Mutating a minibinder against CinA C-terminal domain-containing protein

The target was CinA C-terminal domain-containing protein: MMQSSRDSIRKMILEEIGASALEGTPSTFLGSIVTGVALAVGESELNYLGASRQVTPEMVRVRVGAFTSGTVTTIDAVHSLTSGSTDVTTRIHRRGDLERLEISGGAPSLGVDDTTEWPGRFTVRALYRDGLELIIPMSEANTAHKRSSVWTIFNALREDLAAR

The starting binder was: NSNLSEEEEEELQEVRDEFFMYYYEAVEEVPDNEEYKKVVEAFLKRFKAAETIEEKKRIAEKFKEFLEKVKQ

The predicted pose of the binder on its target:
Amino acid sequence: MMQSSRDSIRKMILEEIGASALEGTPSTFLGSIVTGVALAVGESELNYLGASRQVTPEMVRVRVGAFTSGTVTTIDAVHSLTSGSTDVTTRIHRRGDLERLEISGGAPSLGVDDTTEWPGRFTVRALYRDGLELIIPMSEANTAHKRSSVWTIFNALREDLAAR
Amino acid sequence: NSNLSEEEEEELQEVRDEFFMYYYEAVEEVPDNEEYKKVVEAFLKRFKAAETIEEKKRIAEKFKEFLEKVKQ
């Protein structure tokens, strides 16, 4: 994995969660998450990356979902602000093991005051054969770019189901 | 902080996210330069100690200028 690829992964994660979410964590926490994604992606093109955060006075949790053409990867990382311990779990699954997509939300049908264009904000739940569940977007898609990324990966996943 | 309006809370969050984006970039690019690390950490300390959004913005702008100069 080239340094520029790791830089890109780092920036994508930080844009998704807000970089300030990591305040108080050692740089090795973010580094471990980036390394996990980089190992899972390898030389493949990263098609989509989503991330979420949960911040409390006692811990910082980051979850990442990353898609290539052949794989879907999840990372669940927790740093304890009280003990200083870090736990990072990386799971890699086959993209082709997709069983079902569930969609919620979407463009209002009756012209409500929604400033976003069709298809609006929607959520996709992807369910895989071995029990992997991934929610897309993993954090609020509050920009046009983020919503476009959600649309793009959704279309790819719909085609995954159709290609069976 | 507890008395910030919703608009001010959003603005503060944006300022914090921008500063930390540069901070994590800085700590990755030059990890072995002790003088560089001291300056970066000094910016973090000042940013955290600043009590107003305007002070935080000024510190973040100076930090960006510092990082641009170091890349030269």
């Amino acid at each position: 994995m080239m340094q520029s690829s790791r830089d890109s992964i780092r920036k994508m994660i930080l844009e998704e969660i807000g970089a300030s979410a990591l305040e108080g964590t050692p740089s090795t926490f973010l580094g471990s998450i980036v390394t996990g994604v980089a190992l899972a992606v390898g030389e493949s093109e990263l098609n989509y990356l989503g991330a979420s955060r949960q911040v409390t006075p006692e811990m910082v949790r980051v979850r990442v979902g990353a898609f290539t053409s052949g794989t879907v990867t999840t990372i669940d990382a927790v740093h304890s602000l009280t003990s200083g311990s870090t736990d990072v779990t990386t799971r890699i699954h086959r993209r082709g093991d997709l069983e079902r997509l569930e969609i919620s939300g979407g463009a209002p049908s009756l012209g409500v005051d929604d400033t976003t264009e069709w298809p609006g904000r929607f959520t996709v739940r992807a369910l895989y054969r071995d029990g992997l569940e991934l929610i897309i977007p993993m954090s609020e898609a509050n920009t046009a770019h983020k919503r476009s990324s959600v649309w793009t990966i959704f279309n790819a996943l719909r085609e995954d189901l159709a290609a069976r | 902080n507890s008395n910030l309006s919703e608009e001010e809370e959003e603005e503060l969050q944006e300022v914090r996210d921008e500063f930390f984006m540069y901070y994590y970039e800085a700590v990755e690019e030059v990890p072995d330069n002790e003088e560089y690390k001291k300056v970066v950490e000094a910016f973090l300390k000042r940013f955290k100690a600043a009590e107003t959004i305007e002070e935080k913005k000024r510190i973040a702008e100076k930090f960006k200028e510092f990082l641009e100069k170091v890349k030269q």

All structures and binding effects here were computed rather than measured, so they may be mistaken.

Step 1. The first mutations were R16M/Y24W/L44Q. On binder helix 1, Arg16 lay against target Ser20 and formed a salt bridge with Glu23, while Tyr24 touched target Leu14, Leu22 and Leu30 and hydrogen-bonded to the Leu22 backbone. Binder Leu44, on helix 2, had no consistent contact. The predicted verdict was beneficial, and this variant became the baseline. Trp24 kept the three target leucines, added Ser27 and hydrogen-bonded to the Ala19 backbone instead. Met16 still touched target Ser20, Gln44 grazed target Glu23, and binder Glu25 gained contact with target Arg10, but binder positions 16 and 48 lost their salt bridges to Glu23. The larger indole plausibly covered the leucine patch better, although no single mutation could be credited.

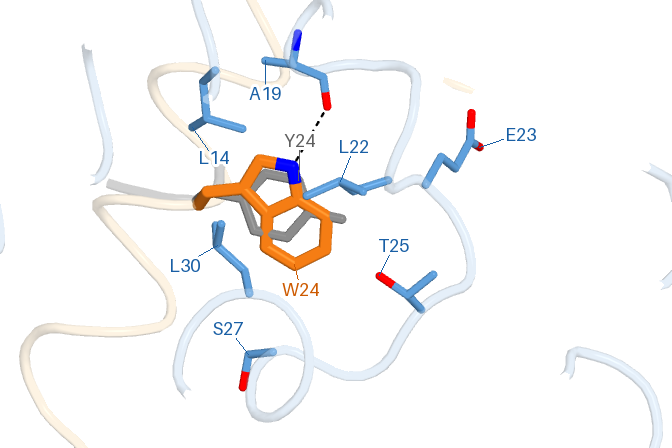
Y24W, with the old side chain in gray, the new one in orange and target residues in blue, including Leu14, Ala19, Leu22, Ser27 and Leu30. These views use one predicted model apiece and draw its polar contacts as dashes; the text counts only contacts that most of the models share.

Step 2. F20W/E25D/V27L changed three residues on binder helix 1. Phe20 had rested on target Ala19, Ser20 and Glu23, Glu25 on target Arg10, and Val27 on target Ser27. With these mutations, the binder's predicted hold on the target loosened sharply, and the baseline stayed. The variant could not be placed reliably, so there were no new contacts to read. Tryptophan may have been too bulky at position 20, but the other two mutations could also have contributed.

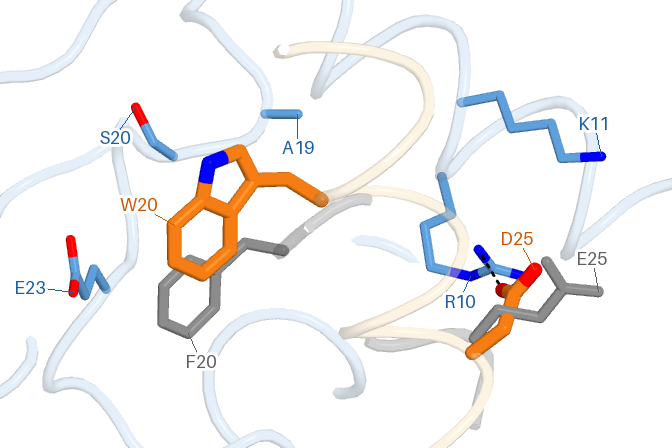
F20W and E25D beside target Arg10, Lys11, Ala19, Ser20 and Glu23.

Step 3. V27M put a longer, more flexible side chain in place of binder Val27, which touched target Ser27. It left the binder about as potent as the baseline in predicted binding, and was not kept. Met27 only brushed that serine, suggesting that the extra length found little useful surface at this edge of the interface.

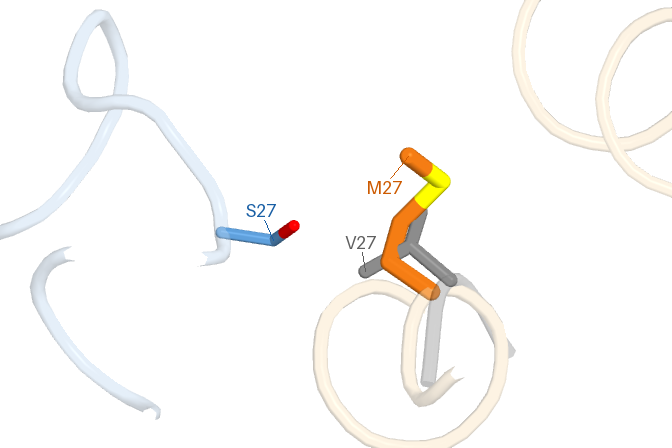
V27M beside target Ser27.

Step 4. K64R swapped one positive residue for another on binder helix 3, where Lys64 had no lasting contact with the target. Modelled in complex, the variant seemed no different as a binder, so Lys64 stayed. Arg64 did not engage the target either, which likely explained why this conservative change mattered so little.

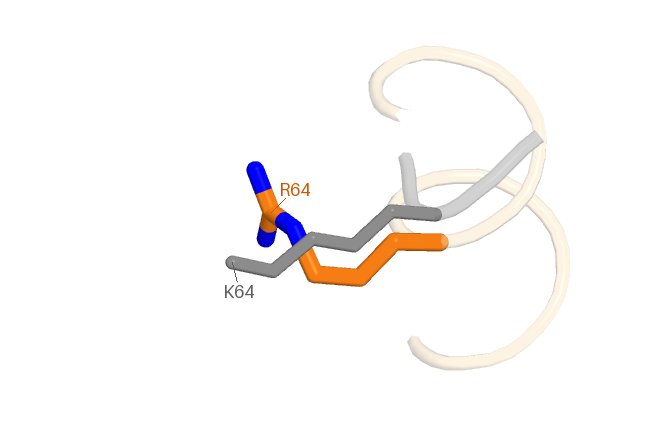
K64R, with no target residue near enough to be drawn.

Step 5. F20I replaced the binder ring that lay over target Ala19, Ser20 and Glu23 with a branched aliphatic side chain. The computed verdict was strongly detrimental, and the mutation was dropped. No dependable bound arrangement emerged. Because isoleucine is also hydrophobic, greasiness alone was apparently insufficient here. A flat ring probably fitted against the target's small alanine and serine side chains in a way that a shorter, branched group could not.

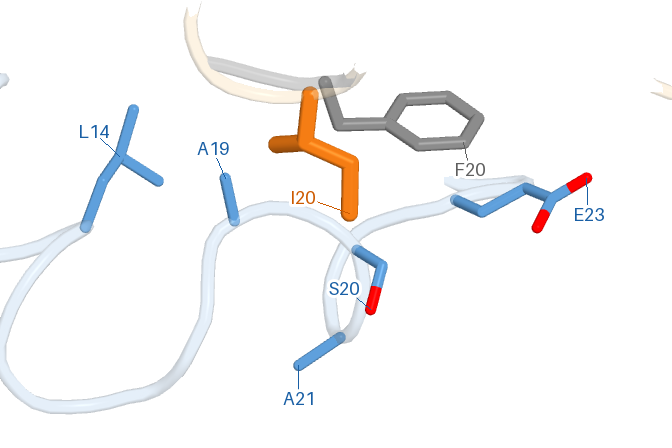
F20I overlaid on the baseline pose, near target Leu14, Ala19, Ser20 and Glu23.

Step 6. F20K/W24R/V27L put positive charges at two aromatic positions of the binder and enlarged Val27, the neighbor of target Ser27. Phe20 had covered target Ala19, Ser20 and Glu23, and Trp24 the target's leucine patch. With these changes, the modelled grip became far weaker, and none was carried forward. The binder's position on the target was left uncertain. Burying charges against largely nonpolar surface is costly, which offered a likely reason, though the three effects could not be separated.

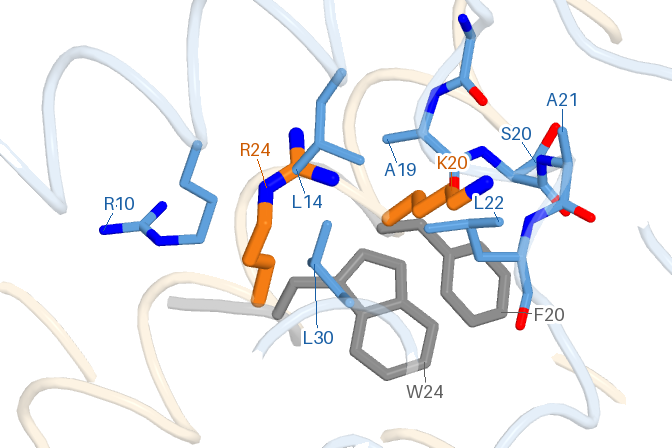
W24R and F20K overlaid on the baseline pose, near target Arg10, Leu14, Ala19, Ser20, Leu22 and Leu30.

Step 7. D17T altered binder Asp17 on helix 1, which sat against target Gly18 and hydrogen-bonded to the backbone of Ala19 and Ser20 as well as the Ser20 side chain. The mutation was predicted to render the binder far less potent at binding than the baseline, and Asp17 was retained. The binder shifted, leaving Thr17 against target Lys11 and Glu15. Binder Glu6 gained a salt bridge to target Arg147, and binder Met21 reached target Asp7 and Arg10. Meanwhile, binder Gln13 and Met16 lost target Ser20, and Trp24 lost target Leu14. The aspartate's hydrogen bonds seemed to have held the whole helix in register.

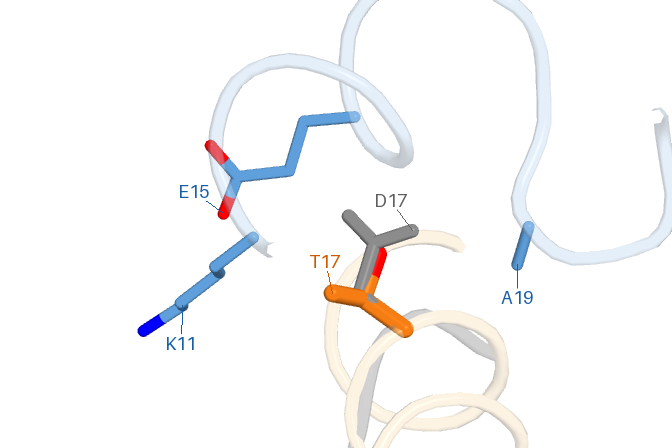
D17T, with the baseline binder overlaid on the variant's pose, near target Lys11, Glu15 and Ala19.

Step 8. D17E/F20Y/E28K came next. Binder Asp17 and Phe20 had both engaged the target around Ala19 and Ser20, while binder Glu28, further along helix 1, formed a salt bridge with target Arg10 close to the like-charged Asp7. The modelled variant appeared to be a much weaker binder and was set aside. It gave no trustworthy pose. The extra methylene of Glu17 might have pushed the carboxylate past its hydrogen-bond partners, but this step alone could not assign blame.

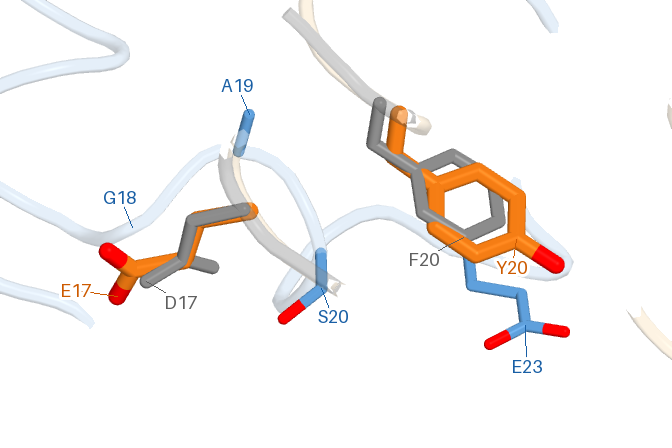
F20Y and D17E overlaid on the baseline pose, near target Gly18, Ala19, Ser20 and Glu23.

Step 9. F20H/W24N/Q44Y changed binder Phe20, over target Ala19, Ser20 and Glu23, along with Trp24, on the target leucines, and Gln44, which just reached target Glu23. The predicted effect was severely detrimental, so the baseline stood. No clear binding mode was found. Smaller, more polar residues at positions 20 and 24 presumably gave up much of the nonpolar packing, while the part played by Tyr44 remained unknown.

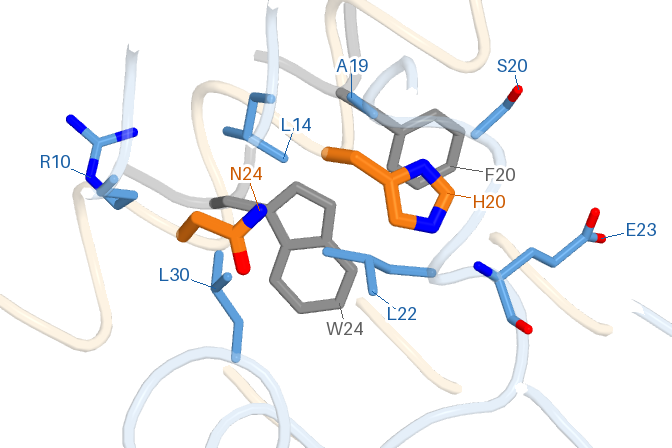
W24N and F20H among target Arg10, Leu14, Ala19, Ser20, Leu22, Glu23 and Leu30.

Step 10. M16H/W24Y/K48N returned binder position 24, on the target's leucine patch, to tyrosine. It also replaced binder Met16, which touched target Ser20, and Lys48 on helix 2, which skimmed target Glu23. With this combination, the computed hold slackened greatly, and all three mutations were discarded. The complex was too uncertain for contacts to explain the result. Losing the indole may have mattered, but Tyr24 had fitted the starting interface, so the other changes or the combination could have been responsible.

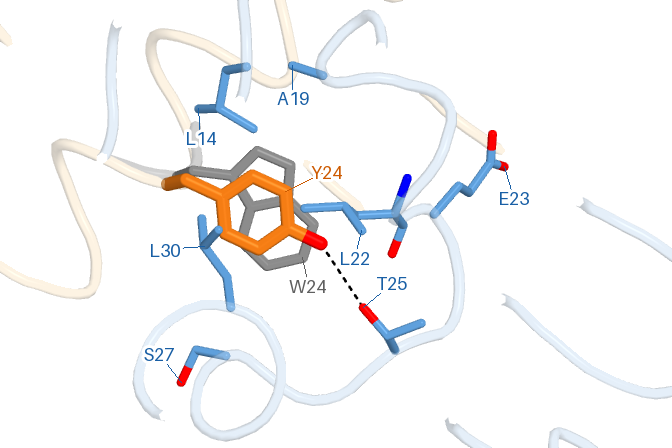
W24Y beside target Leu14, Ala19, Leu22, Ser27 and Leu30.

Step 11. F20R placed arginine where the binder's phenyl ring met target Ala19, Ser20 and Glu23. Relative to the baseline, it cut the expected binding strength drastically, and Phe20 stayed. The variant had no reliable placement on the target. Arginine could in principle have paired with target Glu23, but that possibility apparently did not make up for the ring. As with isoleucine, the shape of the side chain was a likely problem.

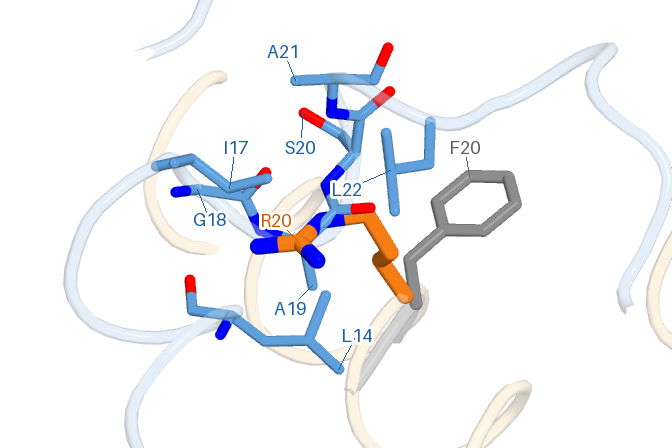
F20R overlaid on the baseline pose, near target Leu14, Gly18, Ala19, Ser20 and Leu22.

Step 12. E28K alone reversed the charge of binder Glu28, which paired with target Arg10 and lay near Asp7. In the modelled complex, the variant seemed to bind about as well as the baseline, and it was not adopted. Lys28 formed a salt bridge with target Asp7 and lay against the like-charged Arg10. Binder Glu25 went from packing against that arginine to a salt bridge with it, and binder Met21 traded target Lys11 for Ala19. Either charge at position 28 met one attraction and one repulsion, which probably evened things out. This also made E28K an unlikely main cause of the loss in step 8.

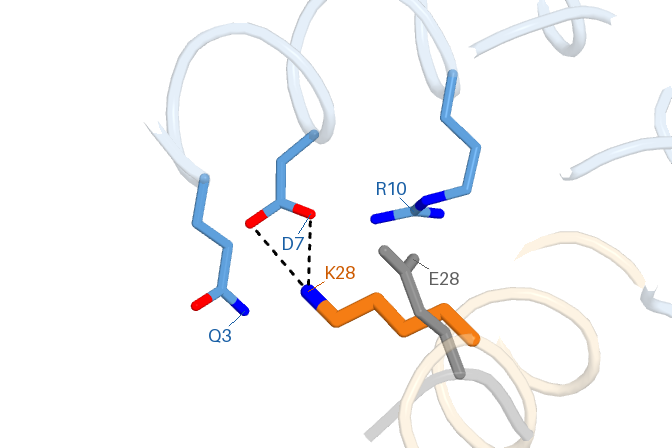
E28K beside target Gln3, Asp7 and Arg10.

Step 13. D17N exchanged the binder carboxylate that hydrogen-bonded to target Ala19 and Ser20 for an amide of nearly the same size. The verdict from the prediction was heavily detrimental, and Asp17 remained. No well-defined complex resulted. Asparagine lacks the charge and turns one acceptor oxygen into a donor group, so the site probably depended on a full carboxylate accepting bonds from the target's backbone NH groups and serine hydroxyl.

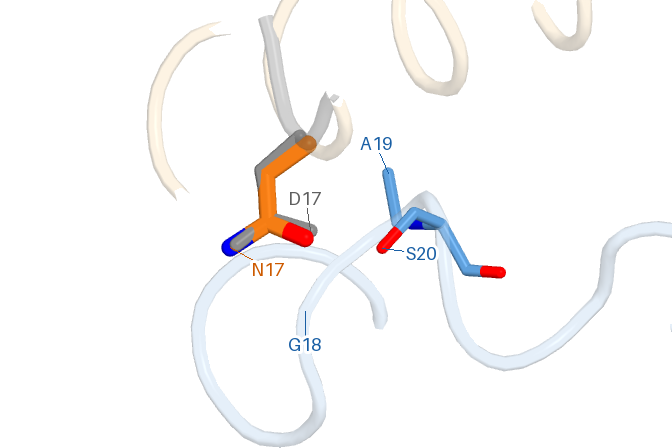
D17N overlaid on the baseline pose, near target Gly18, Ala19 and Ser20.

Step 14. E28F put an uncharged ring in place of binder Glu28, the partner of target Arg10 and neighbor of Asp7. With E28F, the predicted hold tightened, and this variant became the baseline. Phe28 nestled against target Arg10, Ser27, Leu30 and Gly31. Binder Glu29 now touched target Asp7 and Arg10 and took over the salt bridge to the arginine, while binder Met21 and Glu25 lost their respective contacts with target Lys11 and Arg10. The ring likely extended the nonpolar surface buried by Trp24, using room left by the target's glycine.

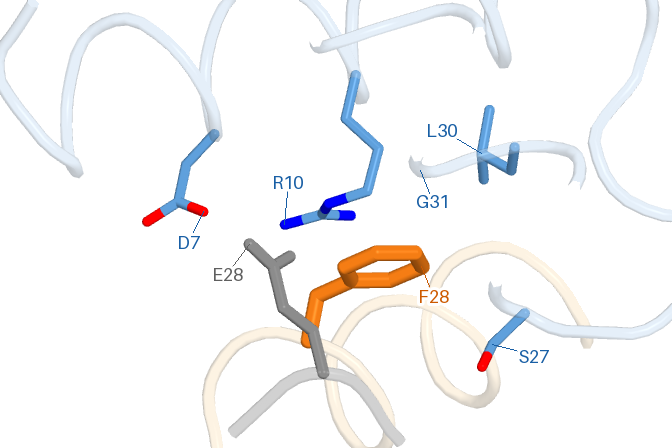
E28F among target Asp7, Arg10, Ser27, Leu30 and Gly31.

Step 15. E10V/M16K/F28D changed three positions along binder helix 1. Glu10 had no regular target contact, Met16 by now only brushed target Ser20 and Glu23, and Phe28 covered target Arg10, Ser27, Leu30 and Gly31. The mutations were predicted to make the binder less potent than the baseline, and were rejected. Val10 stayed clear of the target and Lys16 grazed target Ser20. Asp28 paired with target Arg10 but sat near the like-charged Asp7, and binder Glu29 lost its packing on both, as well as a salt bridge to target Lys11. Added contacts from binder Met21, Trp24 and Glu25 did not appear to compensate. Losing the ring was the likeliest cause, though it was not isolated.

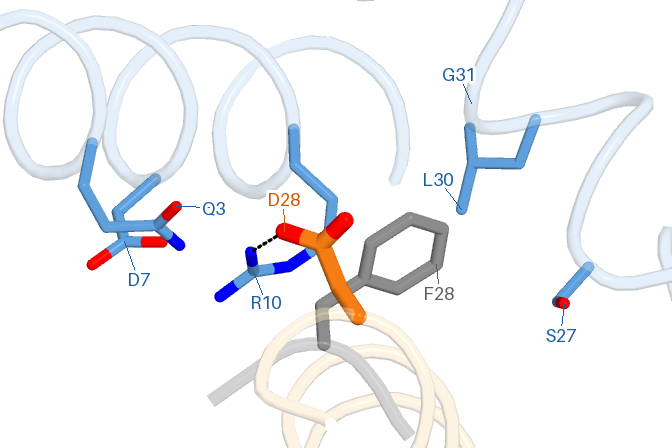
F28D among target Gln3, Asp7, Arg10, Ser27, Leu30 and Gly31.

Step 16. F20Y added a hydroxyl to the binder ring lying on target Ala19, Ser20 and Glu23. Modelled with the target, the variant looked neither stronger nor weaker, so Phe20 was kept. Tyr20 preserved all three contacts and hydrogen-bonded to target Glu23, which also regained its salt bridge with binder Lys48. The six-membered ring seemed to be what mattered, with the added polar bonds perhaps only repaying the cost of displacing water. Although the baseline had changed since step 8, this left D17E as the leading suspect there.

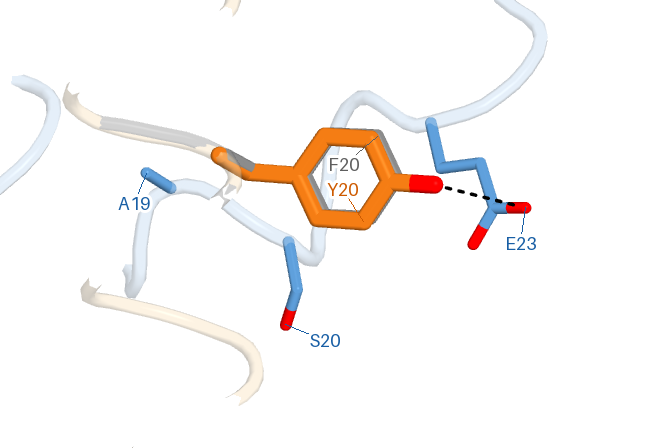
F20Y beside target Ala19, Ser20 and Glu23.

Step 17. D17P introduced proline at binder Asp17, which touched target Gly18 and hydrogen-bonded to Ala19 and Ser20. The computed verdict was highly detrimental, and the baseline was unchanged. The binder could not be positioned with any certainty. Proline's side chain could not have made those hydrogen bonds, and it may also have distorted helix 1.

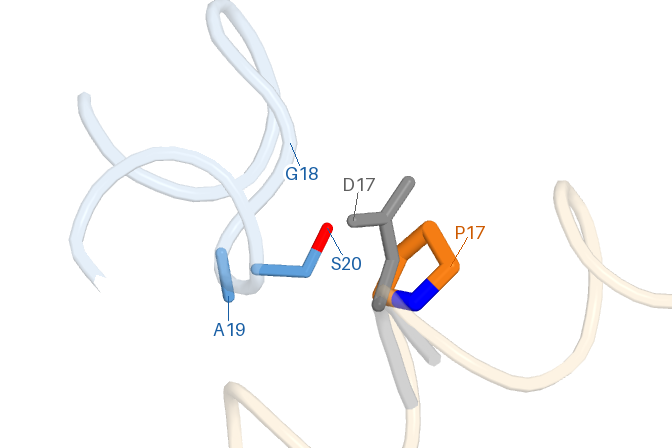
D17P overlaid on the baseline pose, near target Gly18, Ala19 and Ser20.

The best design came from step 14, carried R16M/Y24W/E28F/L44Q, and was predicted to bind far better than the start, with a confidently modelled interface. Its sequence was: NSNLSEEEEEELQEVMDEFFMYYWEAVFEVPDNEEYKKVVEAFQKRFKAAETIEEKKRIAEKFKEFLEKVKQ

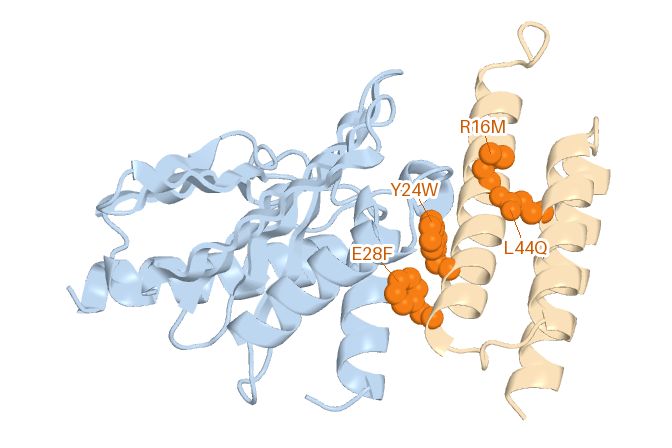
The whole final complex, with the target in pale blue, the binder in pale orange and the side chains that differed from the start as orange spheres.

Overall, the predictions favored a binder helix presenting one precisely placed aspartate followed by three aromatic residues. Binder Asp17 appeared to anchor the helix at target Gly18, Ala19 and Ser20. Position 20 suited phenylalanine or tyrosine, lying over target Ala19, Ser20 and Glu23. Position 24 did best with tryptophan on target Leu14, Leu22 and Leu30, although it was never mutated alone. Position 28 preferred phenylalanine to either charge, reaching target Ser27, Leu30 and Gly31. Around these, binder Gln13 hydrogen-bonded to target Ser20, Met21 lay on target Leu14 and Glu15, and Glu29 paired with target Arg10 and Lys11, but none of those three was varied.

The predictions argued against replacing binder Asp17, even with asparagine, and against isoleucine or arginine at position 20. Combinations that put tryptophan, histidine or lysine there, or that removed Trp24, also fared poorly. V27M and K64R made little difference, and extra salt bridges or hydrogen bonds did not by themselves improve predicted binding. Both gains came with more aromatic surface against the target while the aspartate's hydrogen bonds stayed intact.